# Designing a minibinder for a DUF2250 domain-containing protein

The target is a DUF2250 domain-containing protein from Thermococci.

Target sequence: MAKSPKLMALLKLIDDLGENAYWPQIVNKANNYGLKFIELRPLLEYALKKGYVREEGEIYVINVKIKR

Starting minibinder: GHSSKRSIKKEIIEMLQRFLEQFQKFAEEIMERMKLLGDEDGEEEEIREMERILAIFERAMMKQFQKMLKQAKKMMRSN

A model of the two together, with the target as the first chain:
């Protein structure tokens, strides 16, 4: 399955936040990346399951390179 | 000892996460209802109404979340 545009937007958002990638901050910035609140949890759970994202302490960190 | 700055930050983040979890739960209930209606013929108007309700709910909840986040930022600067 190819990465969807919504998934790529989430990954870009998380990468852009860096050390500030707490869930509330991800939600706060999601609209800037074209993501609605209701889309975020399913996308994040998918990204975690596929290993595109991991948890490090209280933040999320990407595990893949993102085309800019 | 006294709470550290990191401990207070963690508590604030957890409070915000609990708020978002409650709103996620309501949104998921609405979306589940819409999926069930989508499997039934003749329910298109009810689905459209529920989509409108979900949009209104999401907008209101995000406004409340932004207020809470603004307050949380103030608290973290004060500590």
């Amino acid at each position: 399955m190819a990465k969807s545009p919504k998934l790529m937007a989430l990954l870009k958002l998380i990468d852009d936040l860096g050390e500030n990638a707490y869930w509330p901050q991800i939600v706060n910035k999601a609209n800037n990346y074209g993501l609605k609140f209701i889309e975020l949890r399913p996308l994040l759970e998918y990204a975690l399951k596929k290993g595109y994202v991991r948890e490090e302490g209280e933040i999320y960190v990407i595990n893949v390179k993102i085309k800019r | 000892g006294h709470s550290s700055k990191r401990s207070i930050k963690k508590e604030i983040i957890e409070m915000l996460q609990r708020f978002l979890e409650q709103f996620q739960k309501f949104a998921e209930e609405i979306m589940e209802r819409m999926k069930l209606l989508g499997d039934e013929d003749g329910e298109e108007e009810e689905i459209r109404e529920m989509e409108r309700i979900l949009a209104i709910f999401e907008r209101a909840m995000m406004k409340q979340f932004q207020k809470m986040l603004k307050q949380a930022k103030k608290m973290m600067r004060s500590n």

All structures and binding effects described here are predicted by computation, and none has been measured.

## L54Y

What happens when tyrosine replaces Leu54 in the binder's second helix? The variant scores far above the starting design. Leu54 rests against target Ile38, whereas Tyr54 only grazes it, and the binder's Glu58 loses its backbone hydrogen bond and packing with target Phe37. These contacts do not explain the gain. The variant becomes the parent sequence, which later variants build on until one outranks it.

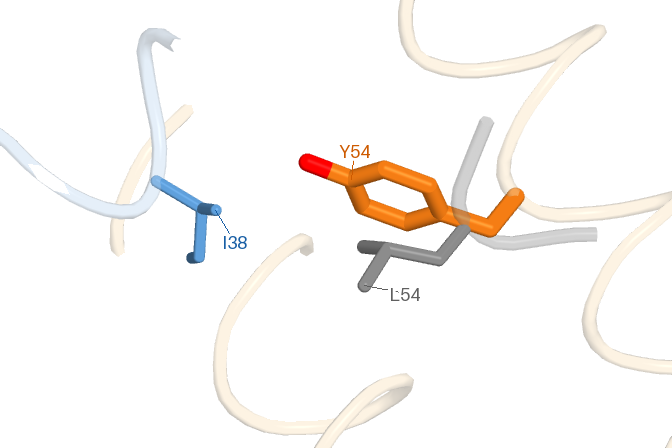
L54Y beside target Ile38, with the old side chain in gray, the new one in orange and target residues in blue. Here and below, any dashes link polar atoms that lie close in one sampled model; the description keeps to bonds found in a majority of the models.

## F65W

How does tryptophan fare in place of Phe65, further along the second helix? It ranks far lower than the parent sequence. Phe65 lies against target Pro24, Val27 and Asn28, but with tryptophan no reliable complex is predicted. The larger double ring may not fit there, and phenylalanine stays.

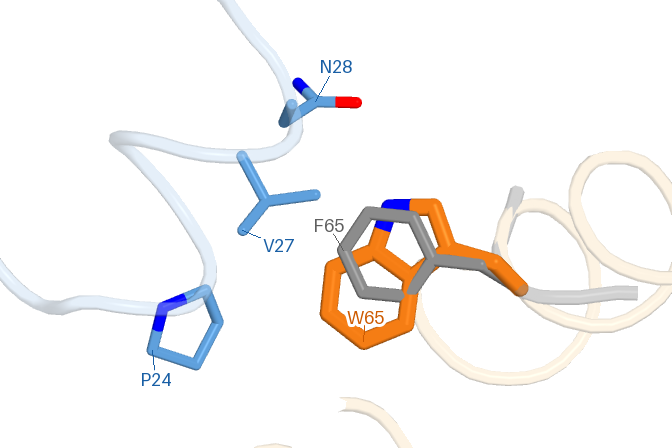
F65W with target Pro24, Val27 and Asn28.

## A27K+M31I

What about lysine and isoleucine in the first helix? The pair is predicted to bind much worse and is dropped. In the parent sequence, Ala27 brushes target Ile38 and Met31 packs against it, while the variant has no dependable binding position. Either the long, charged lysine or the branched isoleucine could be responsible.

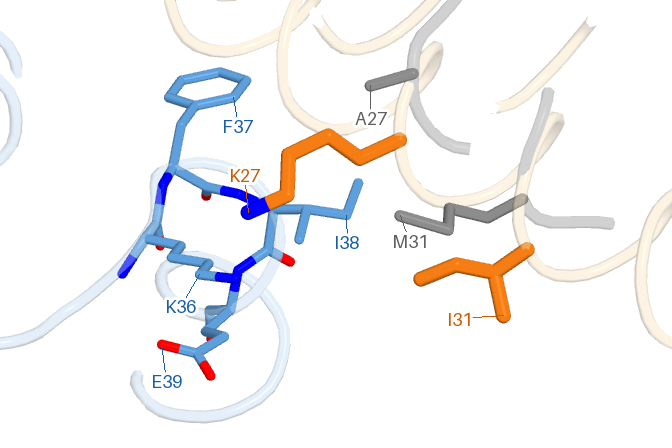
A27K+M31I laid onto the parent's pose, near target Lys36, Phe37, Ile38 and Glu39.

## F23M+L69M

What does a methionine in each helix do? The variant scores about level with the parent sequence, which is retained. Met23 contacts target Phe37 as Phe23 did, and Met69 extends leucine's contact with target Asn28 to Pro24 and Gln25. However, the binder's Gln66 loses its hydrogen bond to Asn28, and its Lys73 approaches the similarly charged target Lys29. Gains and losses may cancel.

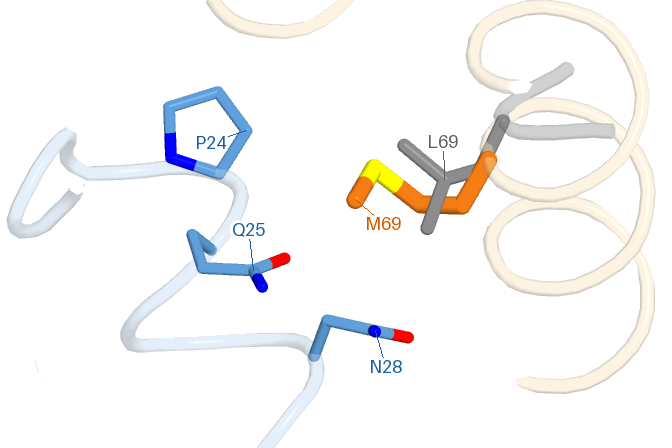
L69M with target Pro24, Gln25 and Asn28.

## L16A+Q24E

How does the first helix respond to a shorter side chain and a new negative charge? This variant ranks lower and is set aside. Ala16 still touches target Pro24. Glu24 keeps glutamine's packing on target Phe37, forms a salt bridge with target Arg41 and hydrogen-bonds to target Trp23. Those attractive contacts may not make up for the smaller nonpolar surface at position 16, though neither replacement is tested alone.

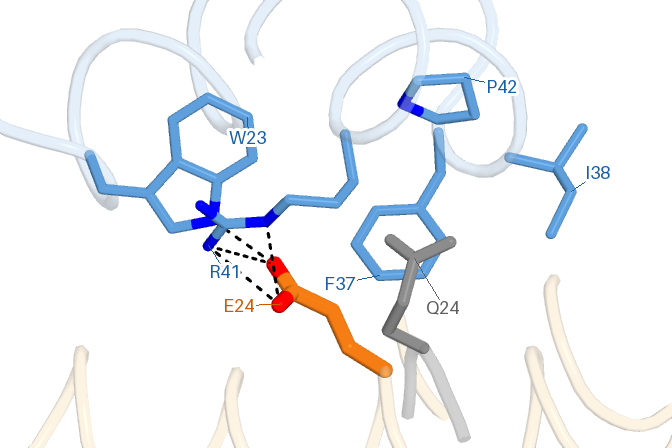
Q24E among target Trp23, Phe37, Ile38, Arg41 and Pro42.

## Y54L+F65H

What follows from restoring Leu54 and putting histidine at position 65? Predicted binding is worse, so the parent sequence stands. Leu54 makes no lasting contact with the target. His65 keeps phenylalanine's partners and adds a hydrogen bond to the backbone of target Pro24. Since the pair undoes the earlier tyrosine replacement, the decline cannot be pinned on histidine.

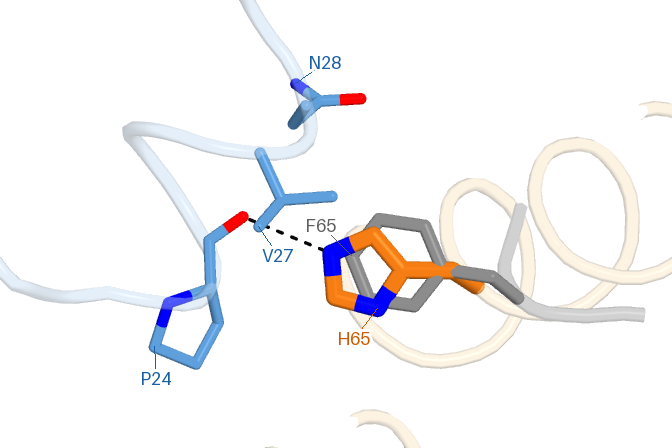
F65H with target Pro24, Val27 and Asn28.

## L20R+F23L

Where do arginine and leucine in the middle of the first helix lead? The variant scores far below the parent sequence and is discarded. Leu20 normally nestles against target Trp23, Pro24 and Val27, and Phe23 against target Phe37, but now no convincing complex emerges. Placing a charge in that nonpolar patch is probably costly, and losing the ring may contribute.

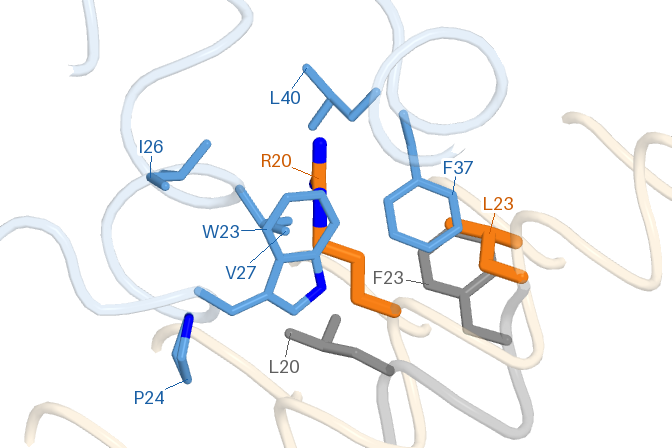
L20R+F23L laid onto the parent's pose, near target Trp23, Pro24, Val27 and Phe37.

## I13F+F65I

What if the first helix gains a ring and the second loses one? The result ranks lower and is not kept. Phe13 meets target Tyr22 just as Ile13 did, but Ile65 only skims target Pro24, Val27 and Asn28. A short, branched side chain seems to cover this surface less well than phenylalanine, although Phe13 could share the blame.

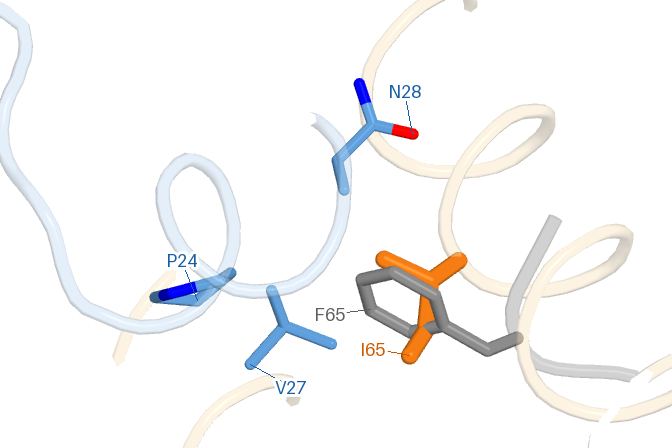
F65I with target Pro24, Val27 and Asn28.

## F23H+E28L

How do histidine and leucine fare at these first-helix positions? They are predicted to bind much worse, leaving the parent sequence unchanged. His23 still lies against target Phe37, while Leu28 lacks even glutamate's faint contact with target Ile38. A polar ring may suit Phe37 poorly, but the contacts hardly explain so large a drop.

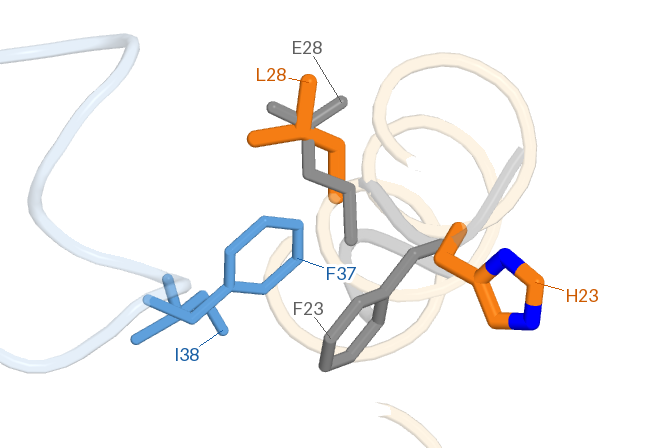
F23H+E28L near target Phe37 and Ile38.

## I13L+Q17N

What comes of conservative replacements a turn apart in the first helix? The variant scores above the parent sequence and takes its place. Ile13 packs against target Tyr22, while Leu13 also reaches target Pro24 and Glu58. The shorter Asn17 keeps glutamine's contact with Pro24. Leucine branches farther from the backbone and may fit better, but the credit belongs to the pair.

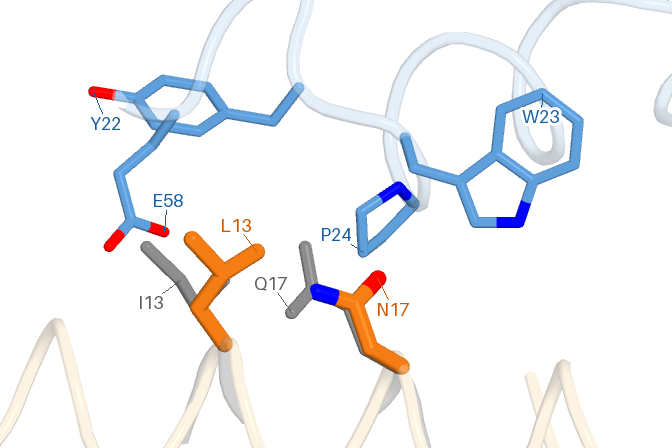
I13L+Q17N with target Tyr22, Trp23, Pro24 and Glu58.

## L20Y

What does tyrosine do at the binder's position 20? It ranks far lower, and leucine stays. Leu20 here sits among target Trp23, Pro24, Val27 and Phe37, whereas the variant cannot be placed on the target with confidence. A rigid ring tipped with a hydroxyl may be too bulky or too polar for this spot.

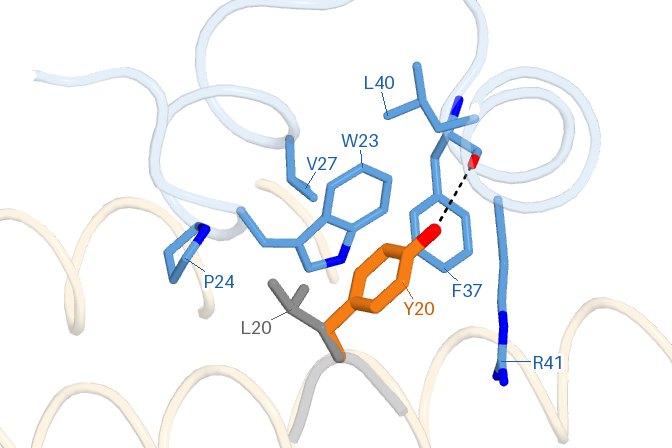
L20Y among target Trp23, Pro24, Val27, Phe37, Leu40 and Arg41.

## L16M+F23Y

How does the first helix take methionine and tyrosine together? The pair scores below the parent sequence and is left behind. Met16 still touches target Pro24, and Tyr23 still touches target Phe37. With the partners unchanged, the cause is unclear, though methionine's flexibility or tyrosine's hydroxyl could carry a cost.

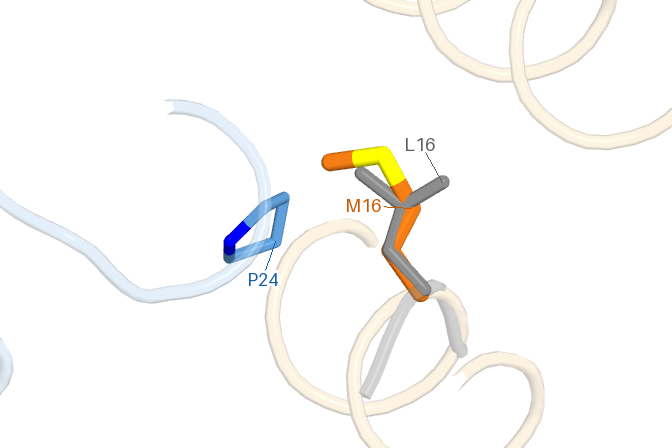
L16M beside target Pro24.

## Y54I

What happens with isoleucine at the binder's position 54? Binding is predicted to be worse, so tyrosine remains. Both side chains make only glancing contact with target Ile38. Tyrosine has now outranked both leucine and isoleucine, perhaps through an effect on the binder's own helices that the interface contacts do not reveal.

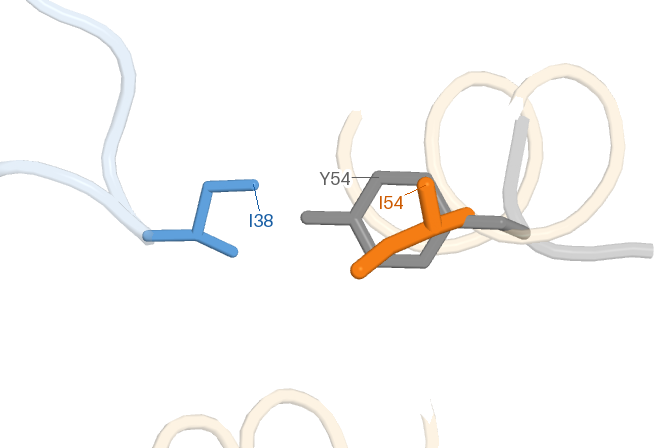
Y54I beside target Ile38.

## K9F+L69M

What about phenylalanine early in the first helix and methionine late in the second? This variant ranks higher and becomes the parent sequence. Phe9 trades lysine's hydrogen bond to target Tyr22 for packing against it, a natural pairing of aromatic side chains. Met69 again spreads across target Pro24, Gln25 and Asn28, while the binder's Gln66 again loses its hydrogen bond. L69M earlier came out level alongside F23M, so its share of the gain is uncertain.

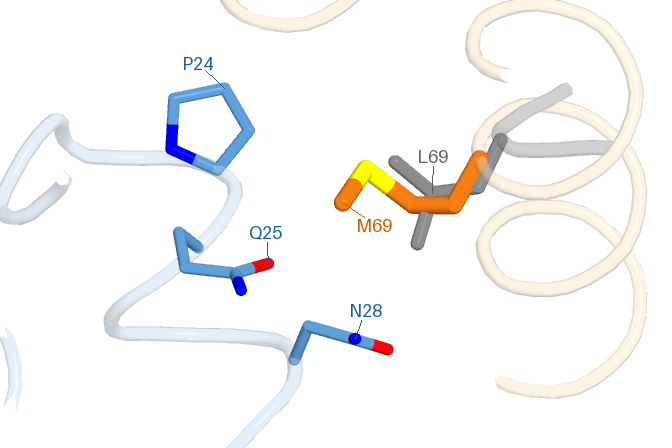
L69M with target Pro24, Gln25 and Asn28.

## M31K

How does lysine compare with Met31 in the first helix? The two rank about the same, and methionine is kept. Lys31 lies against target Ile38 as methionine did, presumably using its hydrocarbon stem while the charged tip stays in water.

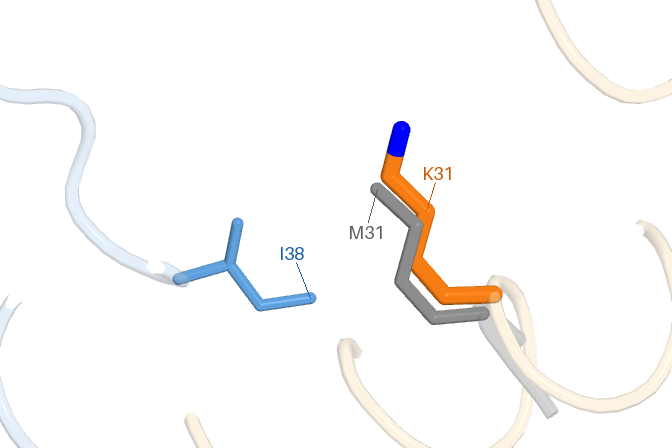
M31K beside target Ile38.

## L16A+F23M

What happens when these previously tried first-helix replacements meet? The variant scores far below the parent sequence and is dropped. Ala16 and Met23 retain their contacts with target Pro24 and Phe37, respectively. Nearby, however, the binder's Leu13 loses target Glu58 and its Leu20 loses target Trp23. Shrinking both side chains may shift how the helix sits.

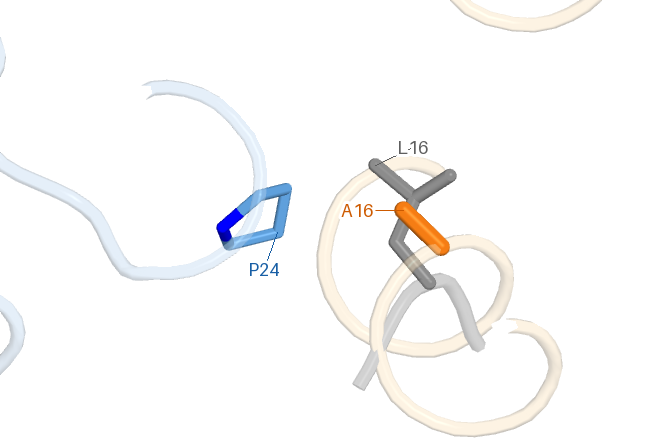
L16A beside target Pro24.

## L20F

How does phenylalanine fare at the binder's position 20? It is predicted to bind much worse and is not adopted. Leucine's packing against target Trp23, Pro24 and Val27 gives way to an uncertain binding position. Phenylalanine has no hydroxyl, so size or shape probably accounts for the tyrosine result too.

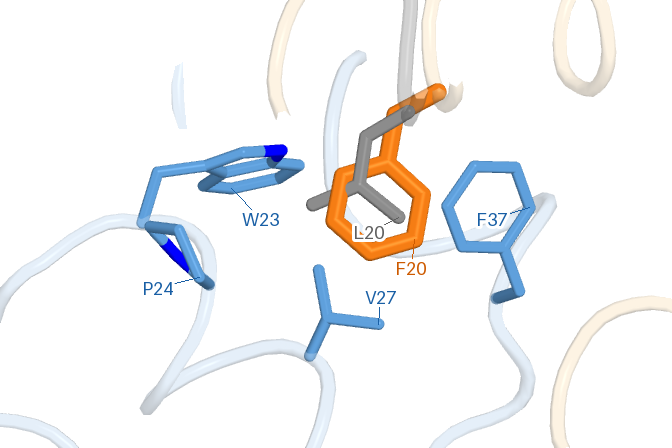
L20F among target Trp23, Pro24, Val27 and Phe37.

## L20A

And what of alanine at the same position? It ranks far lower, and Leu20 stays. Again no reliable complex is predicted. A methyl group likely leaves a gap against target Trp23, Pro24 and Val27. With smaller and larger side chains both faring poorly, the site appears to need a close, leucine-sized fit.

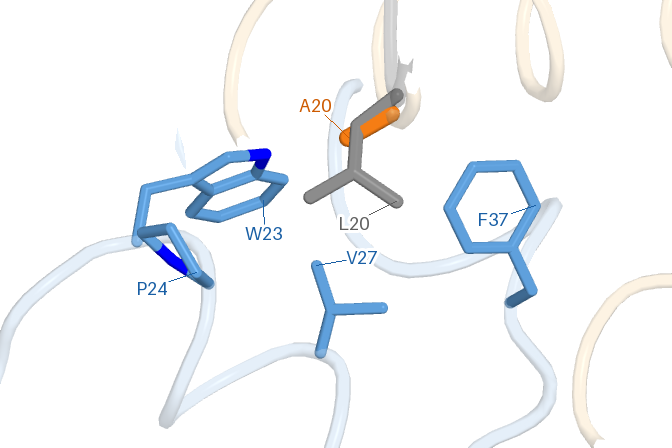
L20A among target Trp23, Pro24, Val27 and Phe37.

## What this target wants from a binder

The best design carries K9F+I13L+Q17N+L54Y+L69M. It scores far above the starting design, and its interface is predicted with confidence.

Final sequence: GHSSKRSIFKEILEMLNRFLEQFQKFAEEIMERMKLLGDEDGEEEEIREMERIYAIFERAMMKQFQKMMKQAKKMMRSN

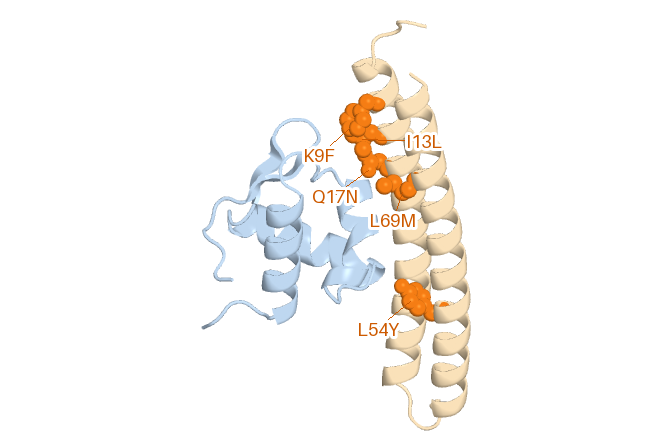
The final complex, with the target in pale blue, the binder in pale orange and side chains that differ from the start as orange spheres.

The predictions favor a largely nonpolar face wrapped around target Pro24. The clearest preference is for leucine at binder position 20, against target Trp23, Pro24 and Val27. On the second helix, they favor Phe65 over target Pro24, Val27 and Asn28, with Met69 alongside. Binder Leu16 on Pro24 and Phe23 on target Phe37 also look worth keeping, though they were changed only in pairs.

Near target Tyr22, the predictions favor binder Phe9 and Leu13, with Asn17 beside Pro24, each introduced as part of a pair. The binder's Arg6 and Lys10 supply positive charges for salt bridges with target Glu58. By target Ile38, binder position 31 accepts methionine or lysine, and position 54 does best with tyrosine despite minimal contact.

The predictions argue against rings, alanine and probably charge at binder position 20, tryptophan at 65, and shrinking 16 and 23 together. They also caution against judging a design by its polar contacts alone, since variants that gain a hydrogen bond or salt bridge can still rank lower.